# Changing a nanobody step by step against QueH

The target was the bacterial epoxyqueuosine reductase QueH.

Target sequence: MSRLLLHLCCGPCATYPVPHLRGLGYDVTGLWFNPNVQPEAEHAQRQASARRYAELAGLPLIVLPYETERFLAATAGHEERPERCRRCYRLRLEETARVARREGFDIFSTTLLISPYQDLLALRDIGQEAAERHGVQYYGHSMRRGYSQRGPLARQYGLYLQQYCGCAHSRAEREAQLLQSHNPRPAQRAAETLCEQSFPSREASRPDSMGDEGRRR

Starting nanobody, numbered sequentially along the chain: QVQLQESGGGLVQAGGSLRLSCAASGRDFSDYNMGWFRKAPGKEREFVAAIESDGGITYYADSVKGRFAFSRDNAKNTVYLQMNSLKPEDTAVYYCVATYLVFNPRGWNPRGAYWGQGTQVTVSS

Predicted structure:
């Protein structure tokens, strides 16, 4: 059975990919490495959610140090989308590939591939580059078809549902987006809350439920 | 890779104390979660204690909780298991383990772990 190391961007985002990859015959281990999540208290809350999911799903989990300074260094001078987010992907996918090689995994992937709001082509290219550099394989196929299950599964497991992608820039962009909304009926779209701070789109947080779905999957 | 050497085992009377040490050599000791397992004759290897790489979180099997204390010294690449109020049931070979996997209360099977050679602890009644 091929050993797969799965980078977890959050607990809810793992709820579909883990059973999906297991169904494909992979022996899945999770990796927590998210130096991008700011502030530290938010990082701690998301990590606790990922640990909780791993306990409930019987998912072996590796937790690396927070090391947010590595994110700051990687994005210094490139604080705007899309380059900020590409550097963020590279930081996390390179580390995942390096750990996968060091610990004898055959292949790695990321739960970022579930999101309709992440740059799927960048995730494929950056992950493949990391795989080649470190001598491991990369599962870079979209898992977006499972996105609609994320919220219900997160609620079933009692997992924390985040209000922004992760970094302080994405939080500021989310806040600015909400202030600039001129939609006369914003309440009609509140139930479609998604992690939209990395890709500009309309979304508002849902009370303990999924609902970031916007325009398409 | 990491190599592990246990010490501090021996013969002790019930109610007594021992301190086990596990010295690590190799790279990246401060990145490993450390654990102790024990194997008694006729029994399967069982979890005793775990300590996360930053020393902030420790876990104990119910059978040793309150009697054993697990600590680490990253500057010396060493972990310690202080065993107090020892019982004959604690008699076993004690193995140190190093792994990147965090403890899971539903079952901790540290896959790909590095194991020491073990140290005998014998508790006489």
């Amino acid at each position: 059975m091929s050993r797969l190391l799965l980078h977890l961007c959050c607990g809810p985002c793992a709820t579909y990919p883990v059973p999906h990859l297991r169904g494909l015959g992979y022996d899945v281990t999770g990796l927590w490495f998210n130096p991008n999540v700011q502030p530290e208290a938010e990082h701690a809350q998301r990590q606790a959610s990922a640990r909780r999911y791993a306990e409930l799903a019987g998912l072996p989990l590796i937790v690396l140090p927070y090391e947010t300074e590595r994110f700051l260094a990687a994005t210094a001078g490139h604080e705007e989308r899309p380059e900020r987010c590409r550097r963020c992907y590279r930081l996390r996918l390179e580390e995942t590939a390096r750990v996968a090689r060091r610990e004898g995994f055959d292949i790695f992937s990321t739960t970022l591939l579930i999101s309709p709001y992440q740059d799927l082509l960048a995730l494929r290219d950056i992950g493949q580059e990391a795989a080649e550099r470190h001598g491991v394989q990369y599962y870079g196929h979209s898992m977006r078809r499972g996105y609609s299950q994320r919220g219900p599964l997160a609620r079933q497991y009692g997992l924390y549902l985040q209000q922004y992608c992760g970094c302080a820039h994405s939080r500021a962009e989310r806040e600015a987006q909400l202030l600039q909304s001129h939609n006369p009926r914003p309440a009609q779209r509140a139930a479609e809350t998604l992690c939209e701070q990395s890709f500009p789109s309309r979304e508002a947080s849902r009370p303990d439920s999924m609902g970031d779905e916007g325009r398409r999957r | 890779q990491v190599q592990l050497q246990e010490s501090g085992g021996g013969l002790v009377q019930a109610g007594g104390s021992l301190r086990l040490s596990c010295a690590a050599s190799g790279r990246d000791f401060s990145d490993y979660n450390m654990g102790w397992f024990r194997k008694a004759p006729g029994k399967e290897r069982e979890f005793v204690a775990a300590i996360e790489s930053d020393g902030g979180i420790t876990y104990y099997a119910d059978s040793v909780k309150g009697r054993f204390a697990f600590s680490r010294d990253n500057a010396k690449n060493t972990v310690y298991l202080q065993m107090n109020s020892l019982k004959p049931e604690d008699t076993a070979v004690y193995y140190c383990v190093a792994t990147y996997l965090v403890f899971n209360p539903r079952g901790w099977n540290p896959r790909g772990a590095y194991w020491g050679q073990g140290t005998q602890v014998t508790v006489s009644s």

All structures and binding effects described here were predicted by computation, not measured in a laboratory.

## Step 1: V102M and R111Y

Both changes fell in the binder's CDR3. V102 had rested against target L61 and V63, sharing a backbone hydrogen bond with L61, while R111 had formed a salt bridge with target D27 near the like-charged R3.

Predicted binding showed a loss relative to the starting nanobody, which remained the working design. The variant could not be placed reliably on the target. Crowding by methionine or removal of the salt bridge could have been responsible.

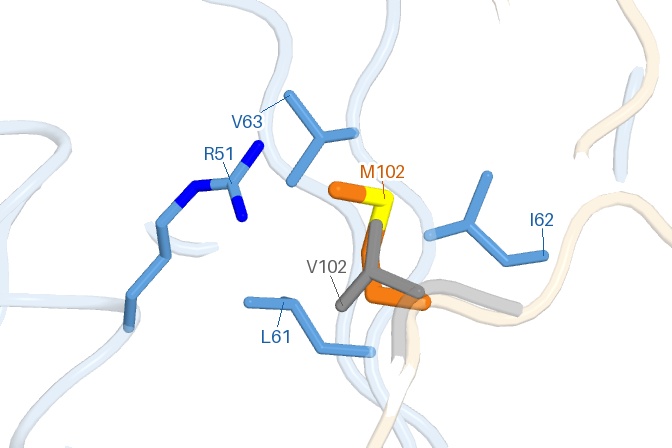
V102M laid onto the earlier design's pose, with the old side chain gray, the new one orange, and target R51, L61, I62 and V63 blue. These views use one predicted model apiece and draw its polar contacts as dashes; the text goes by what most predictions agree on, which may be fewer bonds.

## Step 2: Y100L

In CDR3, Y100 had touched target I62, R102 and E103 and hydrogen-bonded to that arginine.

With Y100L in place, the target was predicted to be engaged better than by the working design, and the change was kept. Leucine retained the contacts with target I62 and E103 but gave up R102. A compact hydrophobic side chain apparently suited this patch well enough to outweigh the lost hydrogen bond.

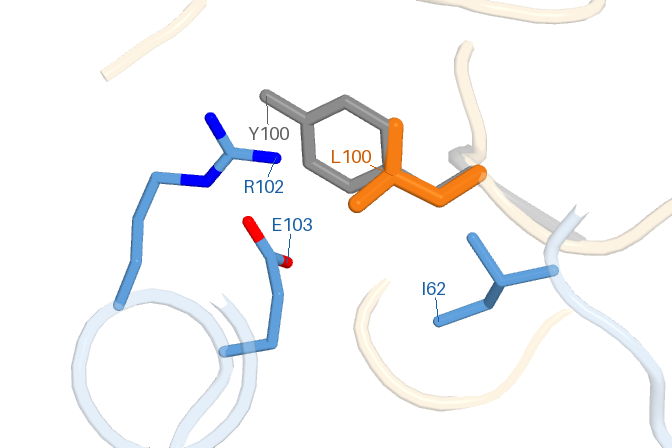
Y100L beside target I62, R102 and E103.

## Step 3: N104I

N104, in CDR3, had leaned on E55 in a target helix.

The modelled grip of the N104I variant neither tightened nor loosened, so the working design kept asparagine. Isoleucine reached target A54 as well as E55, but the extra nonpolar contact seemed too modest to matter.

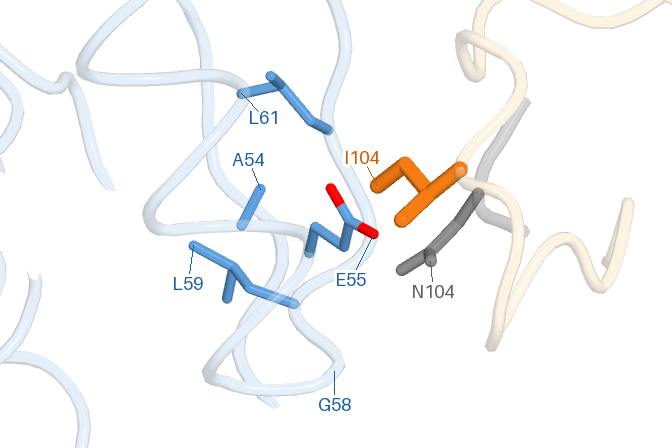
N104I with target A54, E55, G58, L59 and L61.

## Step 4: Y59H and V102R

Y59, in CDR2, had only grazed target R51, whereas binder V102 had lain along the target strand carrying L61 and V63.

Benchmarked against the working design, the variant ranked far lower for predicted binding and was dropped. No dependable binding arrangement emerged. A long, charged arginine plausibly fitted poorly against hydrophobic residues, although Y59H might also have contributed.

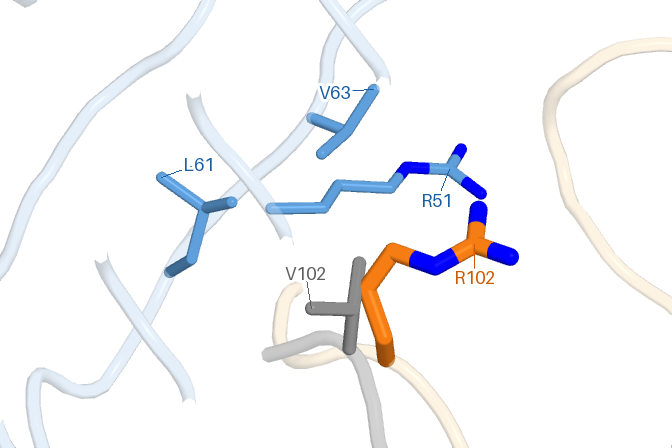
V102R near target R51, L61 and V63.

## Step 5: V102M and N104G

Binder V102 had paired its backbone with target L61, and binder N104 had touched target E55.

According to the prediction, these changes made the binder much worse at holding the target than the working design, and neither was kept. The bound position was uncertain. Methionine may have disturbed the backbone pairing, and glycine may have left the loop too flexible.

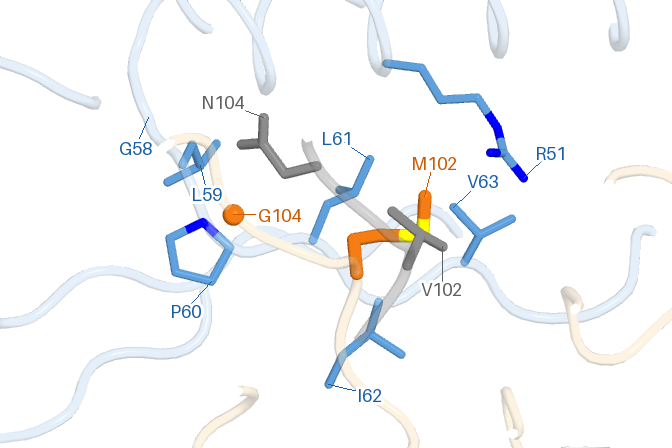
V102M and N104G laid onto the earlier design's pose, with target R51, G58, L59, P60, L61, I62 and V63.

## Step 6: R111K

In CDR3, R111 had bridged to target D27 while sitting close to the target's positive R3.

Relative to the working design, R111K gave an equivalent predicted binder, and arginine stayed. Lysine preserved the salt bridge without the close approach to R3, suggesting that either positive side chain served and that the repulsion cost little.

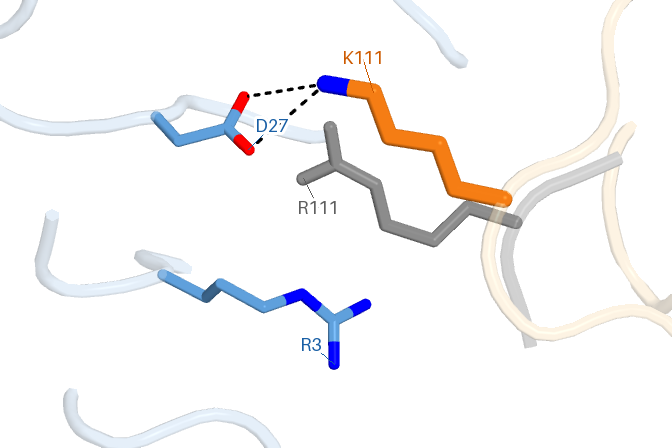
R111K beside target R3 and D27.

## Step 7: L100I and L101F

Of these CDR3 neighbours, L100 had contacted target I62 and E103, and L101 had covered target P60.

When binding was computed, the result was parity with the working design, which stood unchanged. Isoleucine kept the same partners, and phenylalanine spread across target T29, P60 and I62. Binder D31 also gained a salt bridge to target R102, and binder R111 reached target P60. The contacts did not explain why this broader footprint brought no benefit.

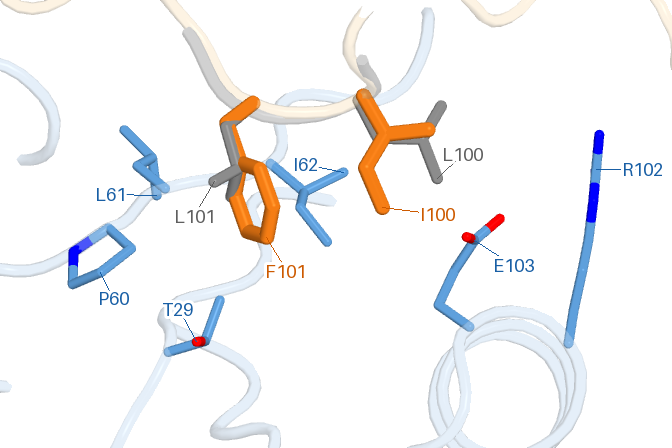
L100I and L101F among target T29, P60, L61, I62, R102 and E103.

## Step 8: N104L and G107R

Within CDR3, N104 had rested on target E55, while G107 had made no lasting contact.

With both changes in place, the modelled target was engaged better than by the working design, and both were carried forward. Leucine lay against target A54 and E55. Arginine hydrogen-bonded to the backbone of target E55 and touched G58. Because isoleucine had made the same contacts as this leucine without benefit in step 3, arginine's reach was a plausible contributor, but neither change was tested alone.

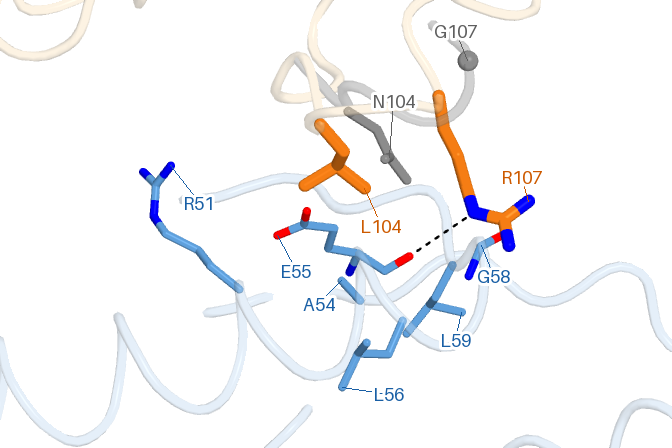
N104L and G107R with target R51, A54, E55, L56, G58 and L59.

## Step 9: R106L and R107I

Both CDR3 arginines had engaged target E55, R106 through a salt bridge and R107 through a hydrogen bond to its backbone. R107 had also touched target G58.

The variant's predicted grip loosened, so the working design retained both arginines. Leucine touched target E55 and hydrogen-bonded to it through its own backbone, while isoleucine kept only the G58 contact. Nonpolar side chains were probably poor replacements for positive ones beside this acidic residue.

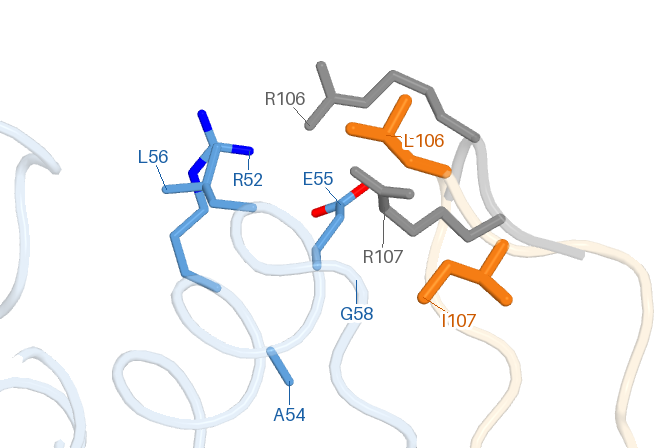
R106L and R107I near target R52, A54, E55, L56 and G58.

## Step 10: D31R, S53F and I57N

D31 in CDR1 and S53 in CDR2 had lacked stable target contacts, and I57 in CDR2 had merely brushed target R51.

Benchmarked against the working design, the variant ranked higher for predicted binding, and all three changes were adopted. Binder R31 lay against target L64 and P65 and formed a salt bridge with E95, despite the target's nearby R70 and R102. Binder F53 covered target V63, L64 and P65, while N57 remained marginal. Elsewhere, binder D28 gained a salt bridge to target R102, and binder L104 eased away from target E55. The new hydrophobic coverage and charge pairs likely helped together.

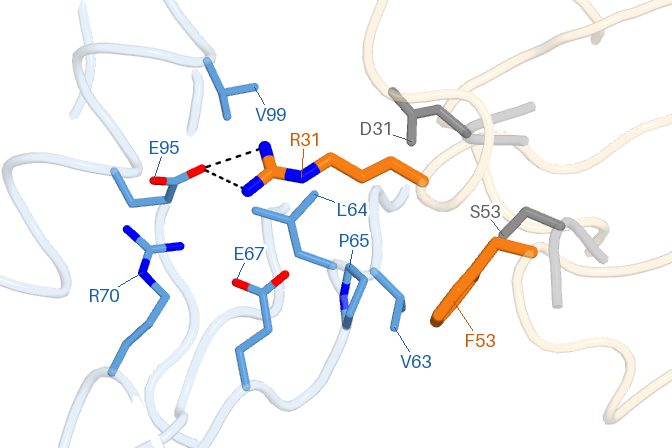
D31R and S53F with target V63, L64, P65, E67, R70, E95 and V99.

## Step 11: R27N, R31G and V102P

In CDR1, R27 had sat near the target's like-charged R102, and R31 had contacted target L64, P65 and E95. In CDR3, V102 had paired with target L61.

According to the prediction, the variant was far worse at holding the target than the working design, and it was discarded. Its placement was unresolved. Proline lacks a backbone amide hydrogen and could have disrupted the strand pairing, while glycine removed a side chain that had formed a salt bridge.

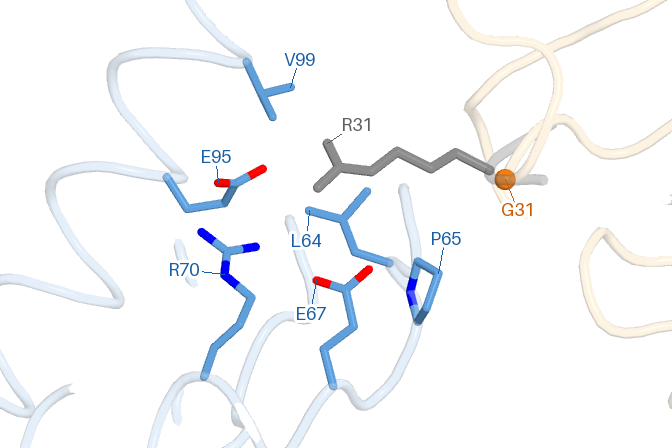
R31G laid onto the earlier design's pose, with target L64, P65, E67, R70, E95 and V99.

## Step 12: F53L

The ring of F53, in CDR2, had covered target V63, L64 and P65.

Relative to the working design, F53L made the nanobody a poorer predicted binder, so phenylalanine stayed. Leucine only skimmed target V63 and P65. In CDR1, R27 and D28 lost their interactions with target R102, and R31 lost target L64, although binder V102 and R107 gained contact with target R51 and E55, respectively. The larger ring probably both filled this patch and helped seat CDR1.

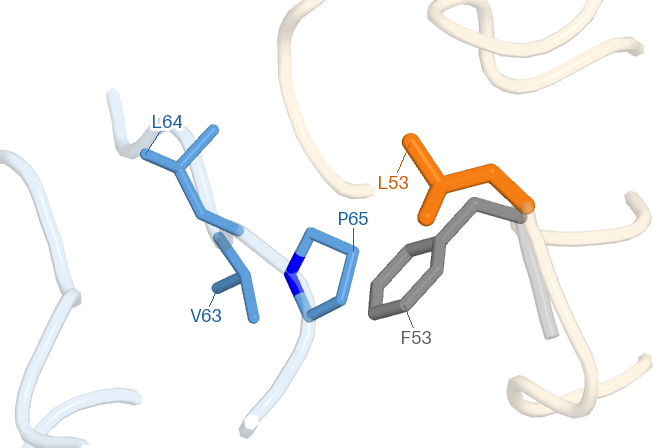
F53L beside target V63, L64 and P65.

## Step 13: R31F, V102F and L104P

Binder R31 had reached target L64, P65 and E95, and binder V102 had fitted against target L61 and V63. Binder L104 had only light contact with target A54, E55 and L59.

Computed binding showed a large loss relative to the working design, and the changes were dropped. No trustworthy complex emerged. The missing salt bridge, a bulky ring at the paired strand and a proline constraining CDR3 were all possible causes.

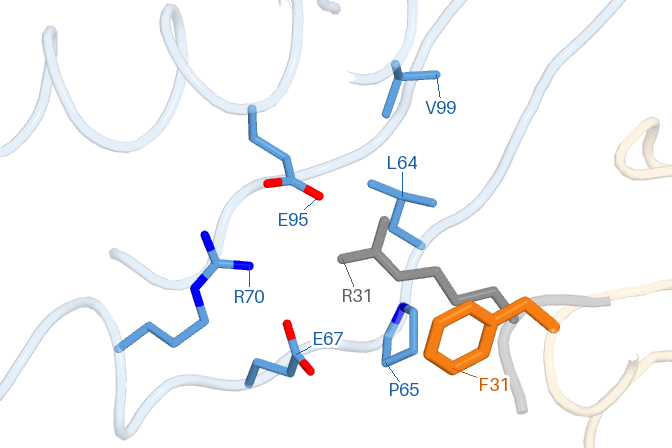
R31F near target L64, P65, E67, R70, E95 and V99.

## Step 14: E52T, L100I and L101F

E52, in CDR2, had formed a salt bridge with target R51. Binder L100 had touched target I62 and E103, and binder L101 had touched target P60.

With these changes in place, the target was predicted to be engaged worse than by the working design, and none was kept. Threonine scarcely reached target R51, isoleucine held the same contacts, and phenylalanine added target I62. CDR1 lost contacts with target R102 and L64, while CDR3 gained others with R51, E55 and P60. Since the two CDR3 changes had been neutral in step 7, albeit in an earlier design, losing the E52 salt bridge was the likeliest cause.

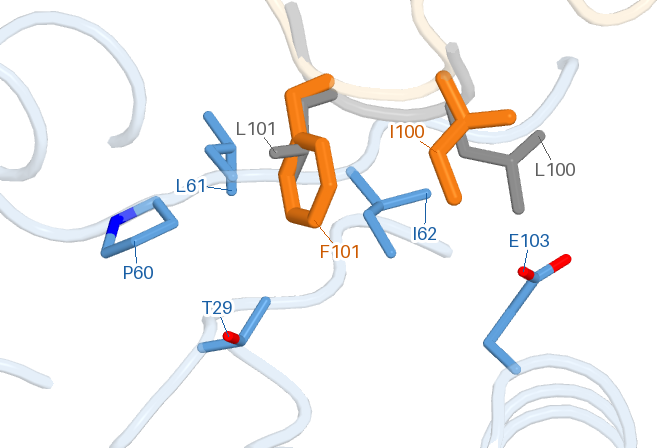
L100I and L101F with target T29, P60, L61, I62 and E103.

## Step 15: F103M and P105G

Neither of these CDR3 residues had held a persistent target contact in the working design.

The variant's predicted grip tightened, and both changes were kept. Methionine still had no steady partner, but the backbone of G105 hydrogen-bonded to target E55, and binder L104 settled against target R51 and E55. Glycine may have freed the loop to fit the helix, though an indirect effect of methionine could not be excluded.

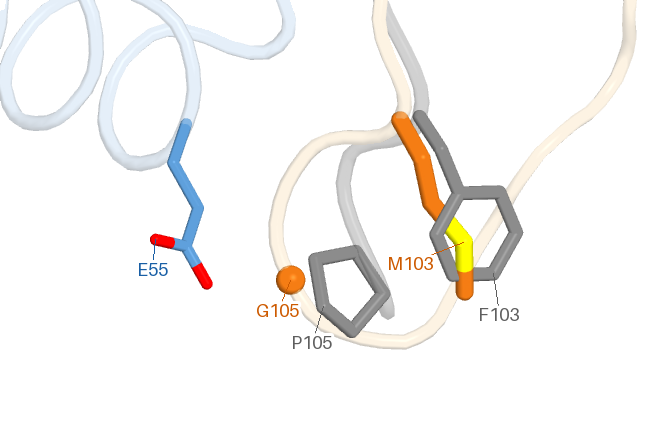
F103M and P105G with target E55.

## The resulting design

The best design came from step 15 and carried D31R, S53F, I57N, Y100L, F103M, N104L, P105G and G107R. Its predicted binding was far better than that of the starting nanobody, and its interface was modelled with confidence.

Final sequence: QVQLQESGGGLVQAGGSLRLSCAASGRDFSRYNMGWFRKAPGKEREFVAAIEFDGGNTYYADSVKGRFAFSRDNAKNTVYLQMNSLKPEDTAVYYCVATLLVMLGRRWNPRGAYWGQGTQVTVSS

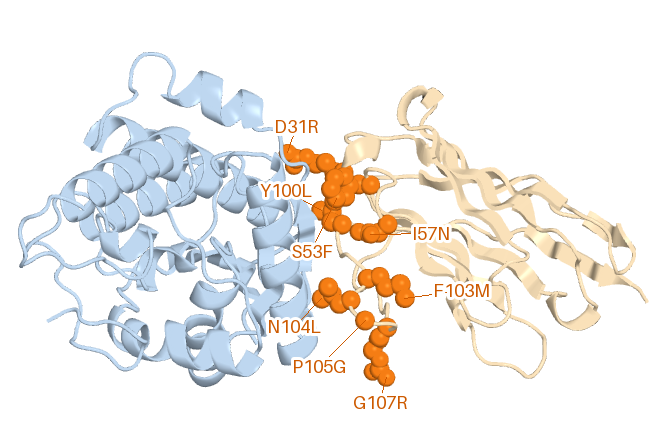
The whole final complex, with the target pale blue, the binder pale orange and the side chains that differ from the start as orange spheres.

## What QueH wanted from a binder

The predictions favored a hydrophobic CDR3 stretch along target P60 to V63, with an aliphatic residue at binder position 100, leucine or phenylalanine at 101, and valine at 102 pairing its backbone with target L61. Against the helix bearing target R51 and E55, the best design placed L104 and the backbone of G105. At binder position 53, an aromatic ring over target V63 to P65 did better than leucine.

Around this core, the favored designs matched charges: binder D28 with target R102, R31 with target E95, E52 with target R51, and arginine or lysine at 111 with target D27.

The predictions argued against shrinking binder F53, making both 106 and 107 nonpolar and, less directly, neutralizing E52. Every variant that replaced binder V102 fared worse and lacked a reliable placement, although each also carried other changes. Extra contacts alone did not guarantee better predicted binding.